# Reshaping a minibinder against CinA

The target was the damage-inducible protein CinA from Aliidiomarina, possibly a single domain of it: MTAQKIPAITDSVAKLAEQLQAKDWLLATAESCTGGGVACACTDRPGSSAWFQGSVVSYSNQVKTDVLGVADVVLEQHGAVSVECAQAMARGAQLLLQTAVAVSTTGVAGPDGGTRAKPVGMVCFGFAIGKKLYSDIQYFNGDRQQIRAQACAHALAKLSFYLSEK

The starting design was a 71-residue minibinder: GREAYQRLKKLRKRFLADAQAILNELDEEDEDGDGNRHHREDGEEVMEFFKQIMLAMDEALERMEKELKKQ

Predicted starting complex, target first:
């Protein structure tokens, strides 16, 4: 298995700060398996309050439904680790936190909890940009900490990519 | 009272889920005309309307909470 060539997280954050401020846009995050790591990376940059709005760490399914408005049927039919759930998480954060942009993470960080269909290292991402929804699936190698770090870096790099194409 | 406060909290939760469903349906209708400014503007206007509804619900909940604390 290969790690994707993911830009350094600080480079992605710097580019996102530039892209979001150019549009006067705010970013919200909705995190499950990354546990707040995406928000932490954003706020590590001084001045992030100009473009970073806030985060919901929806670790349990109950928080996904109660706080982010992920429909019960999404969790029943697709599970929490799914692009459908990731998209609902991102849209929920976007609406709840009043932002133009939101990114979400939900996956299996391990060491346990994987299945054949959803193995350890599988992470789904949702991206809400204006009214548009995008998703992505990645399969990361490594231990729990490495999987979570790669997911954080990928989320921000991919968001920057989508903002470049808009 | 407290019962009305709890009911409004439940309504807000349900609204957020329903708002997502509506926005997803609007994206599906926009699929054939993707890039059409008319269709995109409709979805953006609805989303901004939903954000305003969320804000109004939050303000109402705040006022109710303040009234409950006076009692």
């Amino acid at each position: 298995m290969t790690a994707q060539k993911i830009p350094a997280i600080t480079d992605s954050v710097a580019k996102l700060a530039e892209q979001l401020q150019a549009k006067d846009w705010l970013l919200a995050t909705a995190e499950s398996c990354t546990g707040g790591g995406v928000a932490c990376a954003c706020t590590d940059r001084p001045g992030s309050s100009a473009w970073f709005q806030g985060s919901v760490v929806s670790y349990s399914n109950q928080v996904k439904t109660d706080v982010l408005g992920v429909a019960d049927v999404v969790l029943e039919q697709h599970g929490a680790v799914s692009v459908e759930c990731a998209q609902a998480m991102a849209r929920g954060a976007q609406l709840l936190l009043q932002t133009a942009v939101a990114v979400s993470t939900t996956g299996v960080a391990g060491p346990d909890g994987g299945t054949r269909a959803k193995p350890v290292g599988m992470v789904c991402f949702g991206f809400a940009i204006g009214k548009k929804l995008y998703s992505d699936i990645q399969y990361f190698n490594g231990d729990r900490q490495q999987i979570r770090a790669q997911a954080c870096a990928h989320a921000l790099a991919k968001l920057s990519f989508y903002l470049s194409e808009k | 009272g407290r019962e009305a406060y709890q009911r409004l909290k439940k309504l807000r939760k349900r609204f957020l889920a329903d708002a997502q469903a509506i926005l997803n349906e609007l994206d599906e209708e926009d699929e054939d005309g993707d890039g059409n400014r008319h269709h995109r503007e409709d979805g953006e206007e609805v989303m901004e309307f939903f954000k305003q509804i969320m804000l109004a619900m939050d303000e109402a909940l705040e006022r109710m909470e303040k009234e409950l604390k006076k009692q």

Two binder helices lay across the site. The first covered the target's D66, L68, G69, A88, R91 and L95, while the second reached its L96, Q98, T99, G130 and K131. The surface offered a mix of hydrophobic side chains, exposed backbone and charges.

All structures and binding outcomes here were predicted, not measured. Each candidate was built on the best design so far, the incumbent, and compared with it.

## Q20L, L23M and D34L

The first candidate changed Q to L at position 20, L to M at 23 and D to L at 34. Its predicted affinity for the target decreased, and no reliable bound structure emerged. The binder's Q20 had hydrogen-bonded to the backbone of target L68, G69 and A88, which a leucine side chain cannot do. That was a plausible cost, though the other substitutions may have contributed.

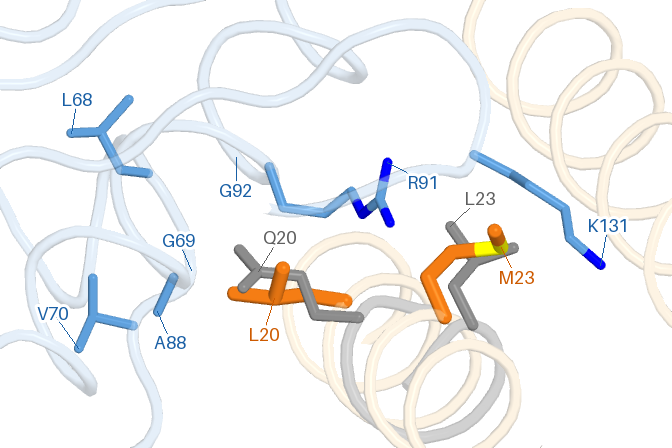
Q20L and L23M near target L68, G69, A88 and R91, with old side chains in gray, new ones in orange and target residues in blue. Only one of the repeated predictions is pictured each time, with dashes for its possible hydrogen bonds; the text goes by what most predictions agree on, which may be fewer bonds.

## L23K, R40D and M47S

With L to K at position 23, R to D at 40 and M to S at 47, predicted binding worsened. The binder's L23 had rested on target R91 and L95, its M47 on G130 and K131, and its R40 on K131. Losing hydrophobic packing may have hurt, but the new complex was too uncertain to tell.

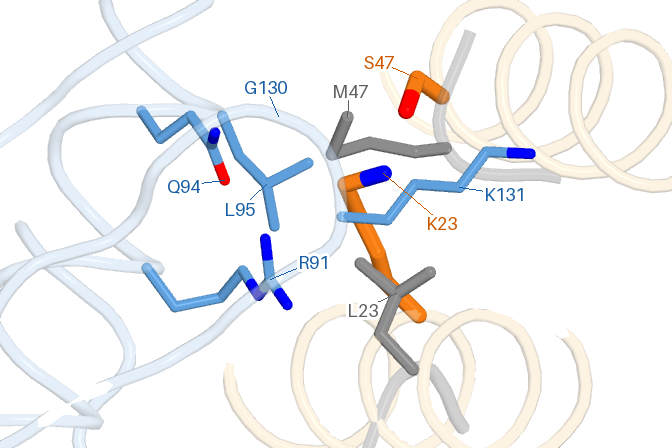
L23K and M47S beside target R91, L95, G130 and K131.

## A17I

The variant with A to I at position 17 gained predicted affinity. On the first helix, alanine had touched only target G69, whereas isoleucine also reached A71. The larger side chain apparently covered more of this target loop, and the candidate became the incumbent.

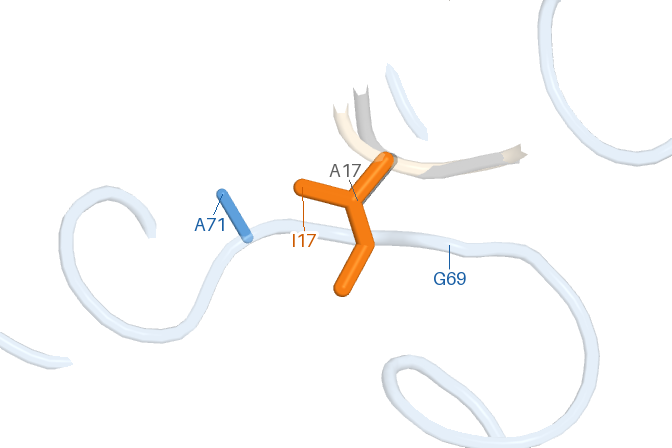
A17I with target G69 and A71.

## L16I and M54A

For L to I at position 16 with M to A at 54, computed affinity declined. The binder's I16 kept target G69 but lost L68 and L95. On the second helix, M54 had packed against target L96, while A54 only grazed L95. Both substitutions thinned the hydrophobic contact, so either could have been responsible.

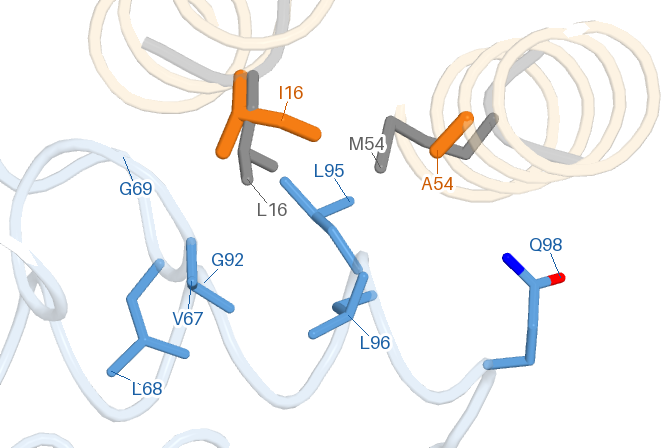
L16I and M54A among target L68, G69, L95 and L96.

## Q20E, D27Q and M47D

This candidate combined Q to E at position 20, D to Q at 27 and M to D at 47. Its predicted affinity decreased sharply, leaving no dependable placement. Glutamate cannot donate hydrogen bonds to backbone carbonyls, glutamine could not retain D27's salt bridges to target R91 and K131, and aspartate put a charge where methionine had packed. Any of these might have mattered.

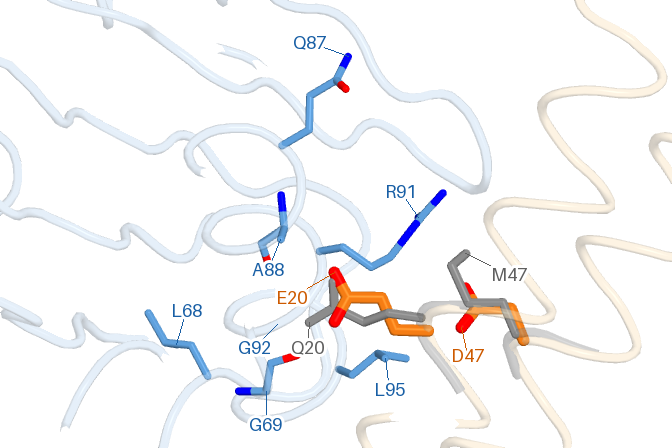
Q20E and M47D, laid onto the earlier design's pose, near target L68, G69, A88, R91 and L95.

## R40W, K51S and L55F

Modelled binding worsened greatly with R to W at position 40, K to S at 51 and L to F at 55. The binder's K51 had lain against target Q98 and hydrogen-bonded to the backbone of T99. Serine was probably too short to do the same, although two new aromatic rings and an unresolved complex left the cause open.

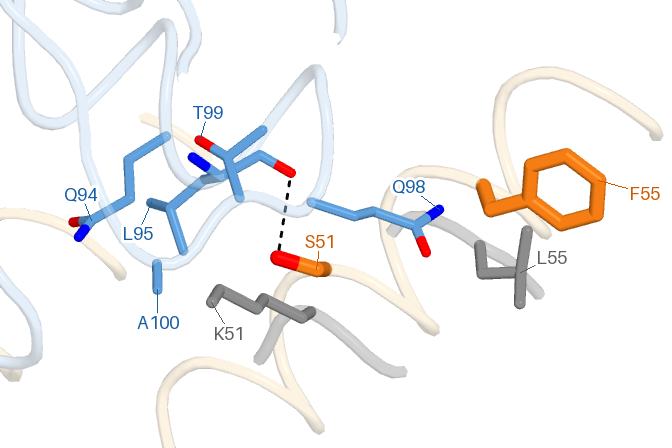
K51S and L55F near target Q94, L95, Q98 and T99.

## K51M

With K to M at position 51 alone, the binder lost predicted affinity. Methionine kept the backbone hydrogen bond to target Q98 and added packing against Q94 and L95, but gave up the bond to T99. Elsewhere, binder D27 lost its salt bridge to target R91. In this setting, the extra packing seemingly did not repay those losses.

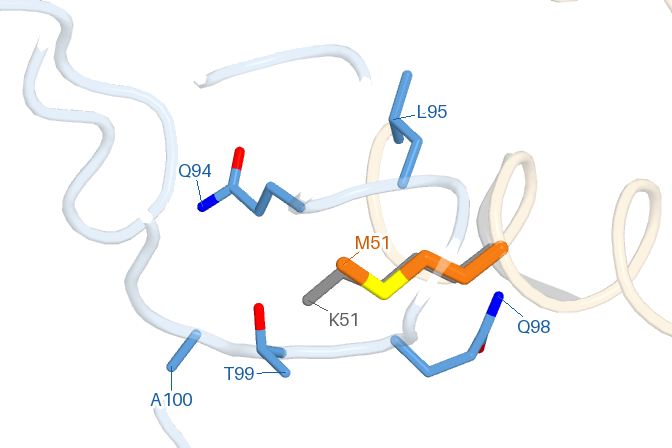
K51M beside target Q94, L95, Q98 and T99.

## R12E, L16T and E44L

For R to E at position 12, L to T at 16 and E to L at 44, expected affinity declined steeply, and the binder found no convincing position. Its R12 had only brushed target L96, and its E44 had touched K131. One suspect was the small, polar threonine replacing a leucine seated on target L68, G69 and L95.

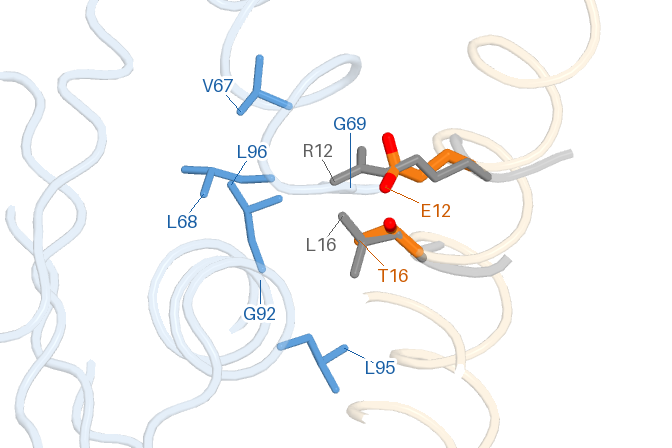
L16T and R12E near target L68, G69, L95 and L96.

## K51R

After K to R at position 51, predicted affinity decreased sharply. Arginine preserved the charge, but its broad tip may not have fitted where lysine met target Q98 and T99. There was no trustworthy structure to confirm this.

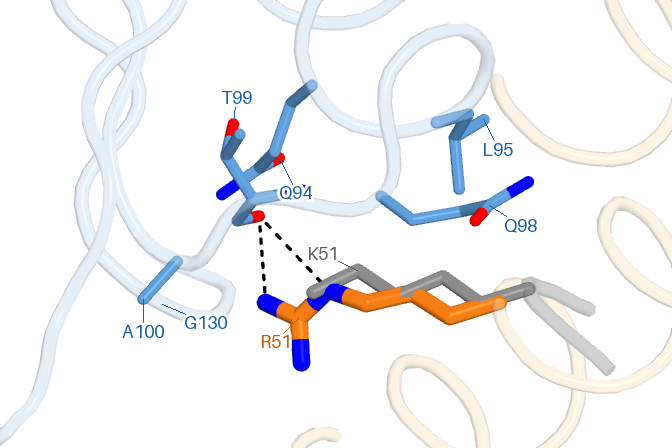
K51R with target Q94, Q98, T99 and A100.

## M47Y

Predicted binding with M to Y at position 47 worsened greatly. The flexible methionine had nestled against target Q94, G130 and K131. A rigid ring may have been hard to accommodate among this incumbent's side chains, but its contacts could not be established.

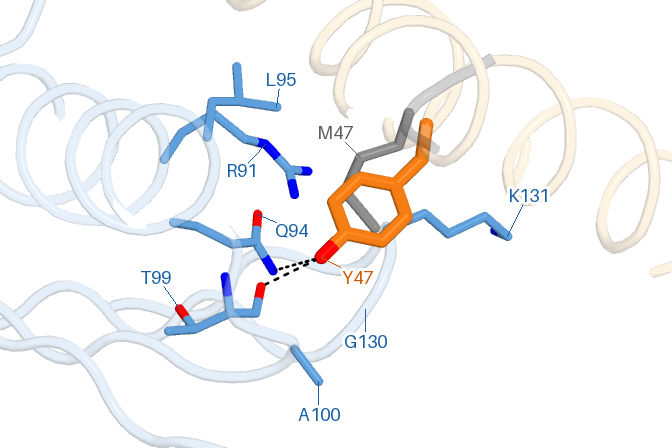
M47Y near target Q94, G130 and K131.

## A19Y

The variant with A to Y at position 19 lost much of its computed affinity and had no clear binding mode. Alanine had only skimmed target L95. Such light contact need not mean spare room, and tyrosine may have crowded the first helix away.

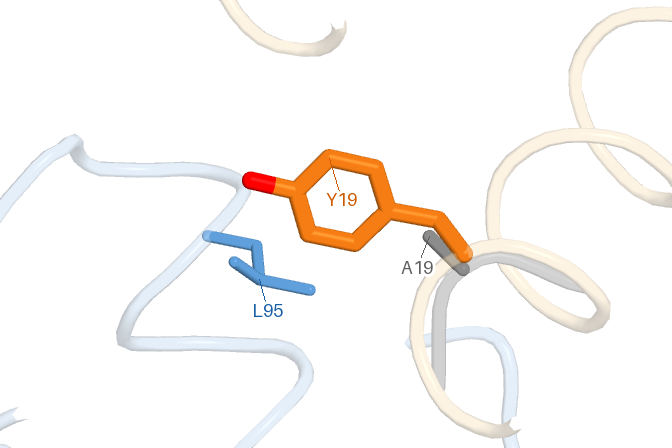
A19Y beside target L95.

## L16F, Q20T and K51L

For L to F at position 16, Q to T at 20 and K to L at 51, predicted affinity declined steeply. The substitutions added bulk near target L68 and L95, shortened a backbone-binding side chain and removed the amine available to target T99. Without a credible complex, their effects could not be separated.

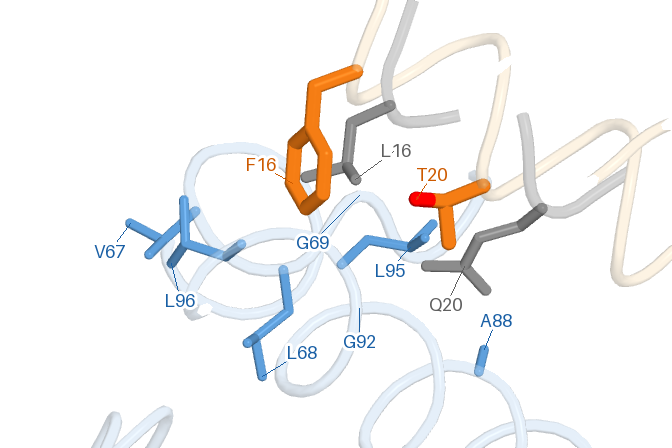
Q20T and L16F among target L68, G69, A88 and L95.

## Q20N and D27H

This candidate paired Q to N at position 20 with D to H at 27. Its predicted affinity increased. Asparagine, a shorter amide, preserved the hydrogen bonds to the backbone of target L68, G69 and A88. Histidine exchanged the salt bridges to target R91 and K131 for packing against L133, while binder N24 gained a hydrogen bond to R91 and contact with L133. The helix may have settled more snugly, and both substitutions were carried forward.

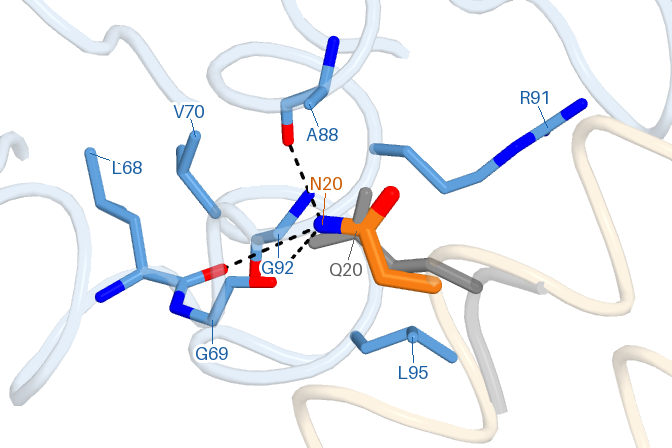
Q20N with target L68, G69, A88 and R91.

## M47Y, K51M and L55K

With M to Y at position 47, K to M at 51 and L to K at 55, modelled binding improved. The binder's Y47 retained contact with target G130 and K131 and hydrogen-bonded to Q94. Its M51 lay against target Q94, L95 and Q98, and its M54 shifted from L96 to L95. Position 55 still only brushed target Q98.

M47Y and K51M had each lost alone. Sitting a helical turn apart, they may have accommodated each other, although K55 or the newly acquired N20 and H27 could also explain the reversal. All three substitutions joined the incumbent.

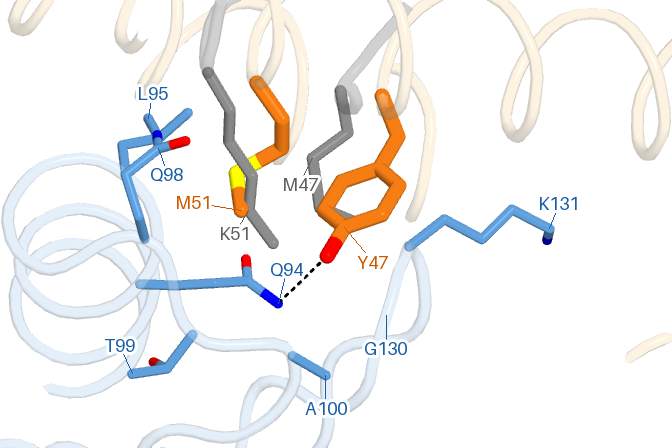
M47Y and K51M against target Q94, L95, Q98, G130 and K131.

## E28Q, R40E and D58Q

The variant with E to Q at position 28, R to E at 40 and D to Q at 58 gained predicted affinity. The binder's Q58 hydrogen-bonded to the backbone of target L96, which aspartate had scarcely reached. Replacing R40 removed a positive charge near target K131 and K132, probably easing repulsion, though E40 made no lasting contact. Binder Q28 just grazed target Q87. All three were kept, their individual shares unknown.

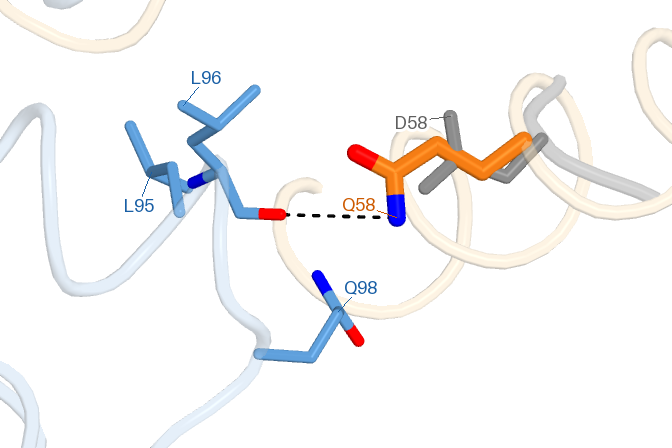
D58Q near target L95, L96 and Q98.

## K13F, L16I and D42F

For K to F at position 13, L to I at 16 and D to F at 42, computed affinity declined sharply. The binder's F13 touched target D66 and V67 but lost the salt bridge to D66, and its F42 lost the one to K131. Binder I16 left target L68, G69 and L95 for L96. New contacts appeared elsewhere, but binder I17 lost A71, and M51 and Q58 lost their hydrogen bonds, suggesting a less favorable seating overall.

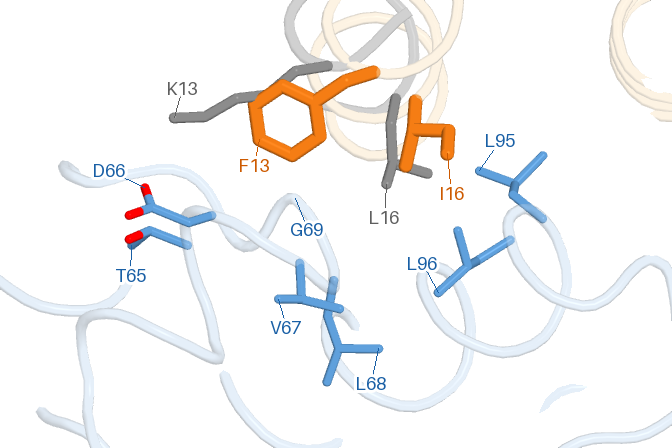
L16I and K13F beside target D66, V67, L68, L95 and L96.

## G43I

With G to I at position 43, predicted affinity was roughly maintained. Isoleucine in this binder loop packed against target K131, which glycine had hardly touched. The contacts did not explain why this brought no clear gain, and the incumbent stayed.

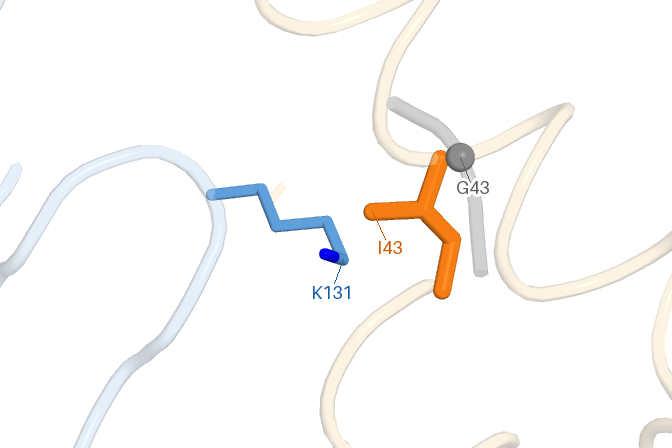
G43I next to target K131.

## The final design

The best design carried A17I, Q20N, D27H, E28Q, R40E, M47Y, K51M, L55K and D58Q. It was predicted to bind far better than the start, with a confidently modelled interface.

Its sequence was: GREAYQRLKKLRKRFLIDANAILNELHQEDEDGDGNRHHEEDGEEVYEFFMQIMKAMQEALERMEKELKKQ

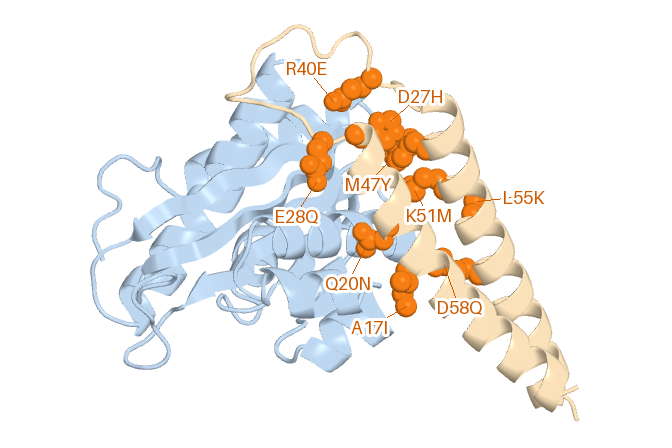
The final complex, with the target in pale blue, the binder in pale orange and side chains that differ from the start as orange spheres.

## What this target wants

On the binder's first helix, the predictions favored leucine at 16 and 23 around target L95, and isoleucine at 17 against G69 and A71. They favored an amide at 20 to bond with the target's backbone, supported by binder N24 at target R91.

On the second helix, they favored Y47 and M51 together around target Q94, L95 and Q98, with methionine at 54 for packing and glutamine at 58 to reach the backbone of target L96. The preferred charges complemented the target's: binder K13 faced D66, binder D42 faced K131, and position 40 was no longer positive.

The predictions argued against tyrosine at 19, arginine at 51, and either Y47 or M51 introduced alone. Every candidate that replaced L16 or removed the amide at 20 also fared worse, though always alongside other substitutions.